# Mutating a minibinder against a putative pre-16S rRNA nuclease

The target is a putative pre-16S rRNA nuclease from Eubacteriales.

Target sequence: MRILALDYGSKTVGLAITDPLGIIVQPLKTIWREREGKLRKTVEEIQETCKEYQVEELVLGYPCHMDGSEGERVERVLAFQEMLQKKIELPIHLYDERLSTMEAEEILRENGVPKDRQKEVLDQVAAQVILEDYLRNREEG

Starting binder: QLTAPERIVRRYMLARAARSLLRRFRVQMRRIFRNGPDPEAARRVIERFGKAAEYLLGLMKKQ

All structures and binding changes here are computed predictions, unconfirmed by measurement.

## Step 1

Problem: What happens when the binder changes V to T at position 9, R to N at 48, F to G at 49 and A to V at 52?

Solution: Predicted affinity is about the same, so the starting design stays. V52 reaches target D19, L21 and I24 as well as I23, but positions 48 and 49 let go of that isoleucine, and T9 loses target V125. Gains and losses may cancel.

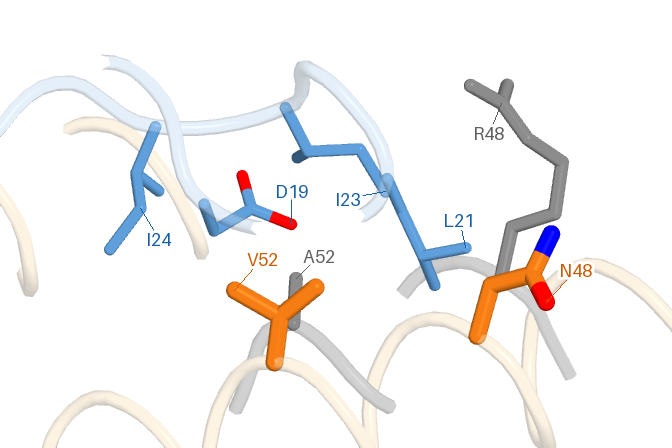
A to V at 52 and R to N at 48 (old side chains gray, new orange), with target D19, L21, I23 and I24 in blue. Dashes in these pictures mark polar contacts in a single prediction; the text follows the consensus of the predictions, so the two can differ.

## Step 2

Problem: What about P to D at position 5, R to K at 16 and R to Y at 23?

Solution: Predicted binding is weaker, and the mutations are dropped. Originally, P5 rests against target R117 and V121, while R16 forms salt bridges with target E103 and E132. The variant cannot be placed reliably, leaving the cause open.

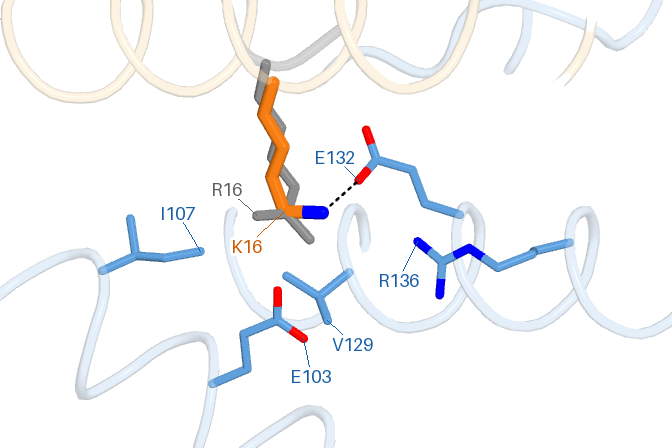
R to K at 16, with target E103, I107 and E132.

## Step 3

Problem: How does the binder fare with I to S at position 8, M to Y at 13, R to Y at 16 and A to I at 17?

Solution: This set is expected to hurt and is discarded. Its binding geometry is uncertain, but tyrosine cannot replace R16's charge. A rigid ring may also fit poorly where flexible M13 lies among target P27, I107, V125 and Q128.

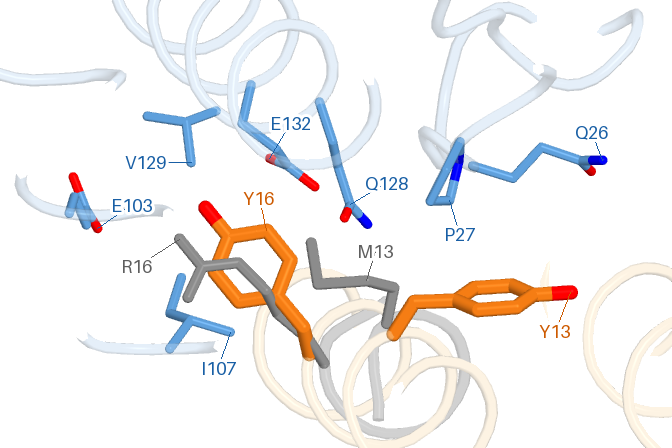
R to Y at 16 and M to Y at 13, with target P27, E103, I107, Q128 and E132.

## Step 4

Problem: What follows from P to W at position 5, E to S at 6, Y to M at 12 and Y to L at 55?

Solution: Predicted affinity decreases, so the starting design stands. No dependable structure emerges. One possible cost is that leucine cannot make Y55's hydrogen bonds to target R2 and Q26.

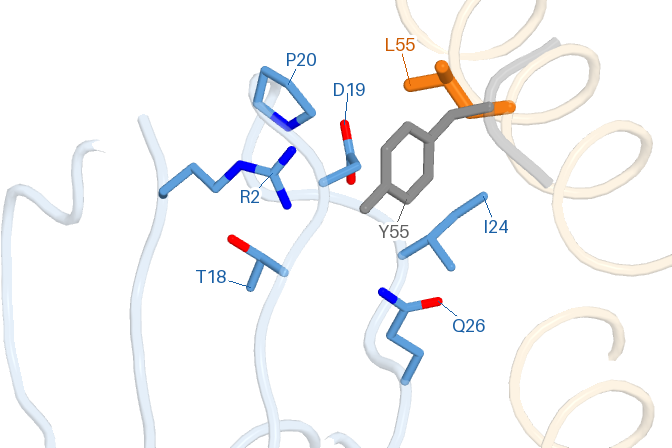
Y to L at 55, with target R2, D19, P20, I24 and Q26.

## Step 5

Problem: What do R to S at position 10 and S to L at 20 do?

Solution: The predicted effect is positive, and both carry forward. Position 10 has no lasting target contact either way, while L20 gains one with target I24. Covering that hydrophobic side chain plausibly helps, though neither mutation is tested alone.

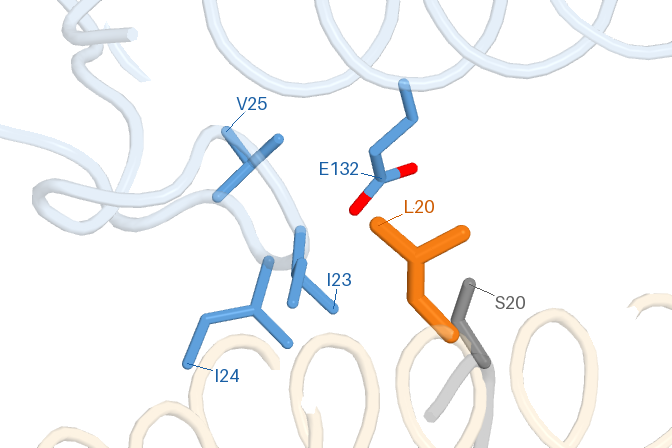
S to L at 20, with target I23, I24, V25 and E132.

## Step 6

Problem: How about I to Y at position 8 with S to M at 10?

Solution: Predicted affinity increases, making this the best design so far. M10 reaches target P27 and V121, while Y8 keeps target N111 but loses V113. Binder E6 also gains a salt bridge to target R117. Either the added nonpolar contact or the charge pair could contribute.

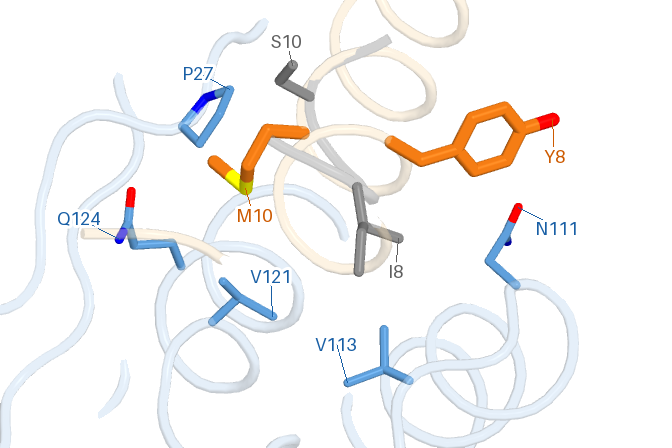
I to Y at 8 and S to M at 10, with target P27, N111, V113 and V121.

## Step 7

Problem: What does Y to Q at position 8 do alone?

Solution: Predicted binding is stronger, and Q8 is kept. Tyrosine leans against target N111, whereas glutamine hydrogen-bonds to it. An amide can both donate and accept hydrogen bonds, which likely suits this polar spot.

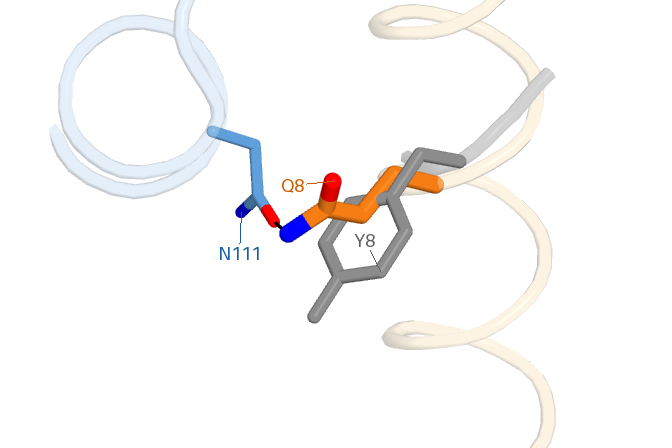
Y to Q at 8, with target N111.

## Step 8

Problem: What comes of P to L at position 5 and K to E at 51?

Solution: The predicted effect is negative, so neither is kept. Position 5 still touches target G112 and V113, and position 51 still touches target L21. The contacts do not explain the decline.

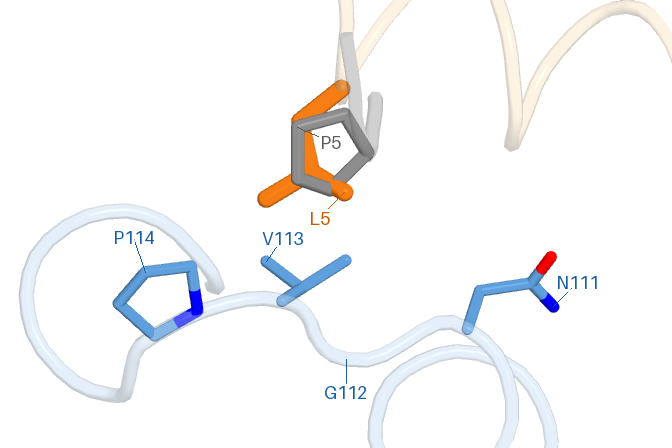
P to L at 5, with target G112 and V113.

## Step 9

Problem: Where do P to S at position 5 and V to N at 27 lead?

Solution: Predicted binding holds level, and the best design so far stays. S5 keeps target V113 but loses G112, while N27 turns a simple contact with target E139 into a hydrogen bond. That bond may only repay the cost of shedding water.

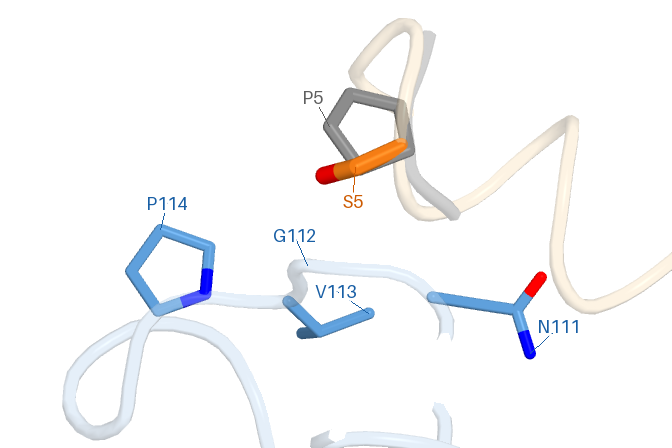
P to S at 5, with target G112 and V113.

## Step 10

Problem: What is the effect of P to V at position 5, R to P at 11 and R to Y at 23?

Solution: Together they are expected to help, and all carry forward. V5 trades target G112 for R117 and V121 while keeping V113, perhaps a better seat for a nonpolar side chain. Y23 gives up a salt bridge with target E139 to lie against R136 and hydrogen-bond to E140. Position 11 stays off the interface, and binder Q8 now bonds to the backbone of target N111 and G112. No single mutation can take the credit.

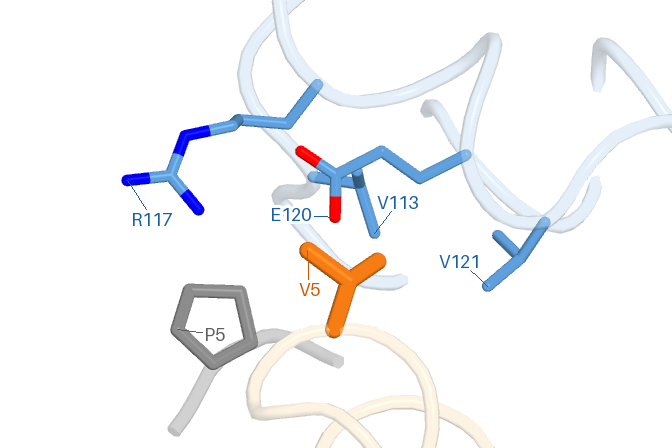
P to V at 5, with the old binder overlaid on the new pose, beside target V113, R117 and V121.

## Step 11

Problem: What happens with L to R at position 2, Y to D at 23, R to L at 24 and V to A at 27?

Solution: Predicted affinity increases, and all four are adopted. Binder R2 adds a hydrogen bond to the backbone of target P27, and D23 forms a salt bridge with target R136. L24 gives up arginine's hydrogen bonds and salt bridge but nestles among target I23, L135 and E139. A27 still touches that glutamate, which now pairs with binder R31. The gain may come from matched charges around a hydrophobic contact.

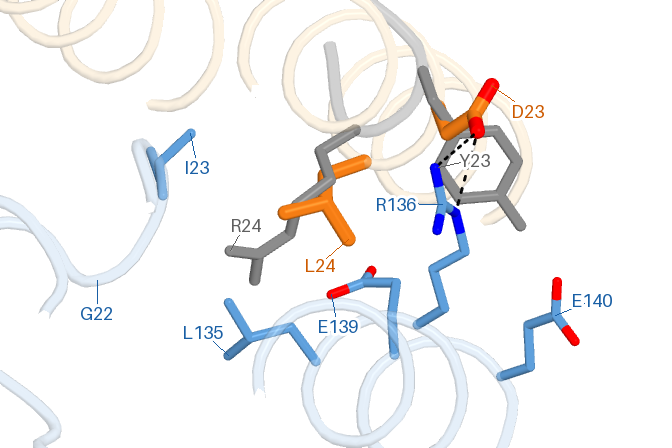
R to L at 24 and Y to D at 23, with target I23, L135, R136 and E139.

## Step 12

Problem: What about Y to H at position 12, R to K at 16, L to R at 20 and Y to L at 55?

Solution: Predicted binding is far weaker, and the set is dropped. L55 loses the hydrogen bond to target R2 and contact with target P20 and I24. R20 leaves target V25, E132 and R136 for other partners, including E139, and binder D23 loses its salt bridge. H12 loses target N111. K16 retains both salt bridges, so the other mutations seem likelier causes.

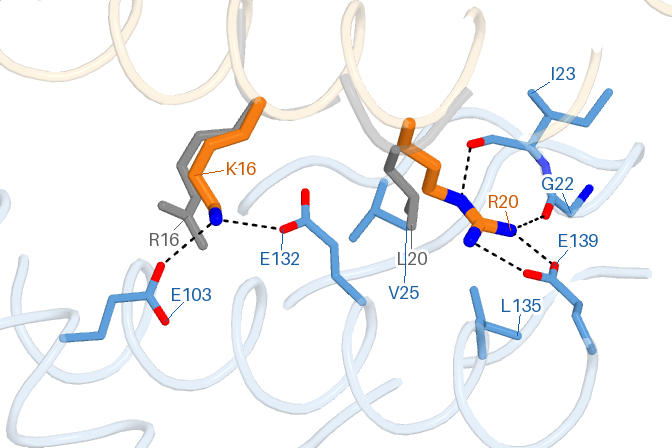
L to R at 20 and R to K at 16, with target V25, E103, E132 and E139.

## Step 13

Problem: How do V to L at position 5 and K to E at 51 fare?

Solution: The predicted effect is neutral, and neither is adopted. L5 keeps valine's contacts and adds target E120. Position 51 touches target L21 with either charge, suggesting that this contact relies on the side chain's carbon stem.

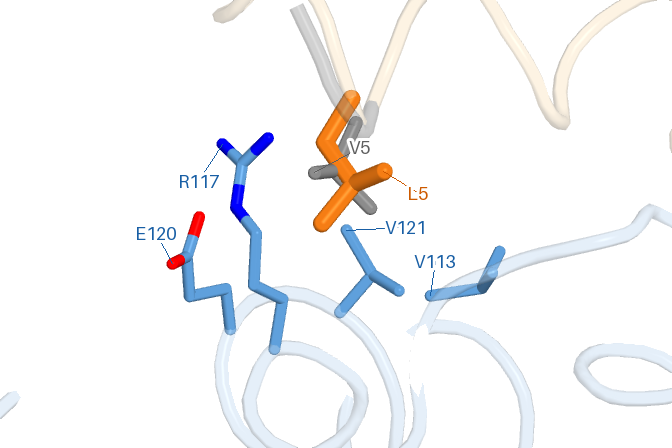
V to L at 5, with target V113, R117, E120 and V121.

## Step 14

Problem: What if Y to S at position 12 accompanies K to E at 51?

Solution: Predicted affinity is essentially unchanged, so the best design so far remains. S12 loses the ring's contact with target I107 but hydrogen-bonds to target N111, possibly an even trade. E51 stays against target L21.

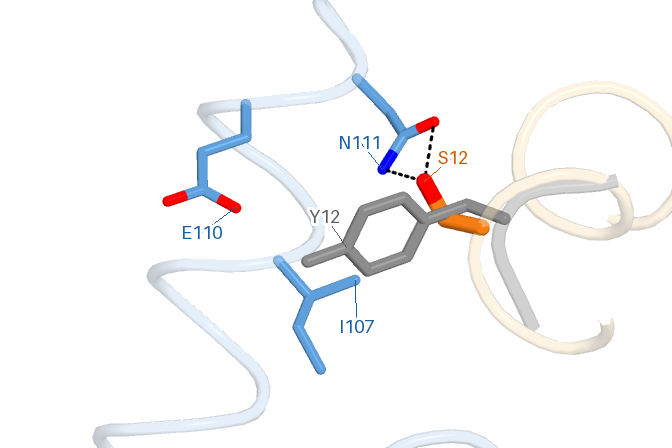
Y to S at 12, with target I107, E110 and N111.

## Step 15

Problem: What does pairing V to L at position 5 with Y to S at 12 do?

Solution: The pair is expected neither to help nor to hurt, and is set aside. L5 again adds target E120, and S12 again bonds to target N111. Both positions appear to allow some variety in this design.

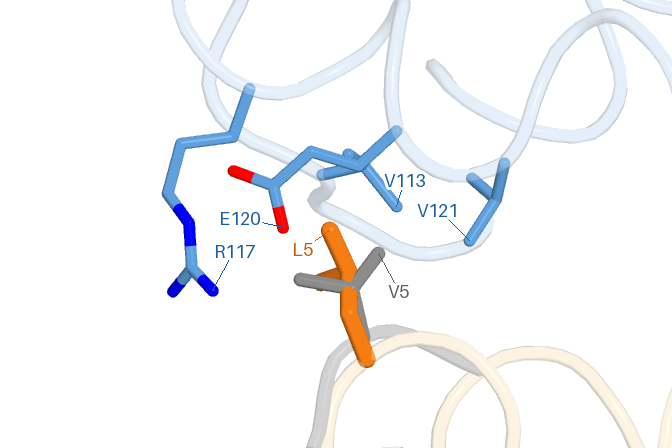
V to L at 5, beside target V113, R117, E120 and V121.

## Step 16

Problem: What results from V to H at position 5, M to N at 13 and R to H at 31?

Solution: Predicted affinity decreases sharply, and the mutations are discarded. The variant has no trustworthy placement, so only the old contacts offer clues. Polar replacements for V5 and M13 may suit target I107, V113, V121 and V125 poorly, and mostly neutral histidine is unlikely to preserve R31's salt bridge with target E139.

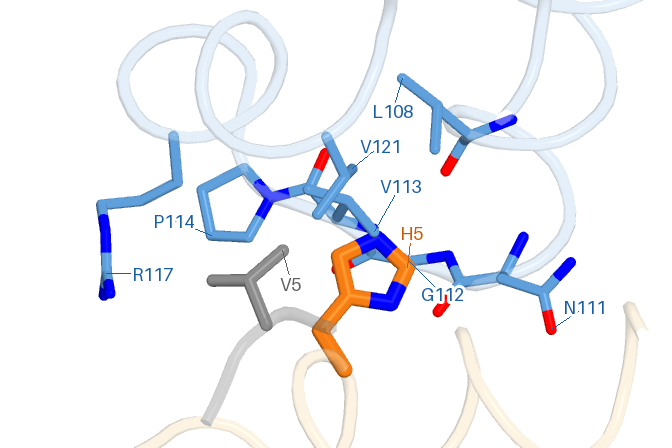
V to H at 5, with the variant overlaid on the earlier pose, beside target V113, R117 and V121.

## What this target wants

The best design overall comes from step 11, with far stronger predicted binding than the start.

Final binder: QRTAVERQVMPYMLARAARLLLDLFRAQMRRIFRNGPDPEAARRVIERFGKAAEYLLGLMKKQ

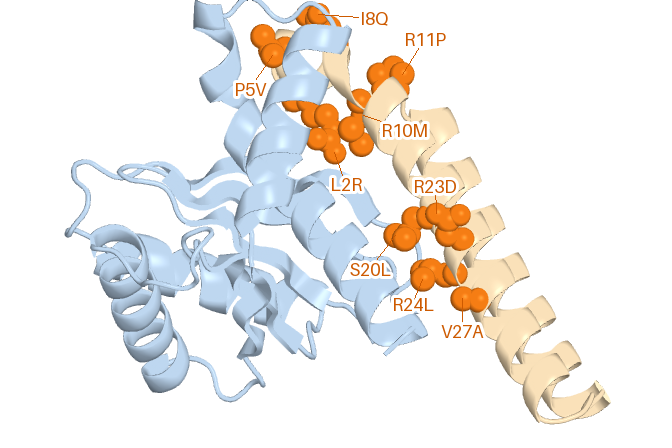
The final complex, with the target pale blue, the binder pale orange and side chains that differ from the start as orange spheres.

The predictions favor nonpolar side chains along the binder's first helix: V5 against target V113 and V121, M10 against P27, M13 against I107 and V125, L20 against V25, and L24 against I23 and L135. On the second helix, F49, A52 and L56 cover target I23 and I24, while Y55 supplies both a ring and a hydrogen bond to target R2.

Around these, they favor matched polar partners: positive side chains at 16 for target E103 and E132 and at 31 for target E139, a negative one at 23 for target R136, and a hydrogen-bond donor at 2 for target P27's backbone. Glutamine at 8, beside target N111, is the only mutation whose predicted benefit is isolated.

Binder positions 12 and 51 look more forgiving. The predictions argue against polar replacements for V5 and M13 together, and against sets that remove Y55's ring or put arginine at 20, though these warnings all come from combined mutations.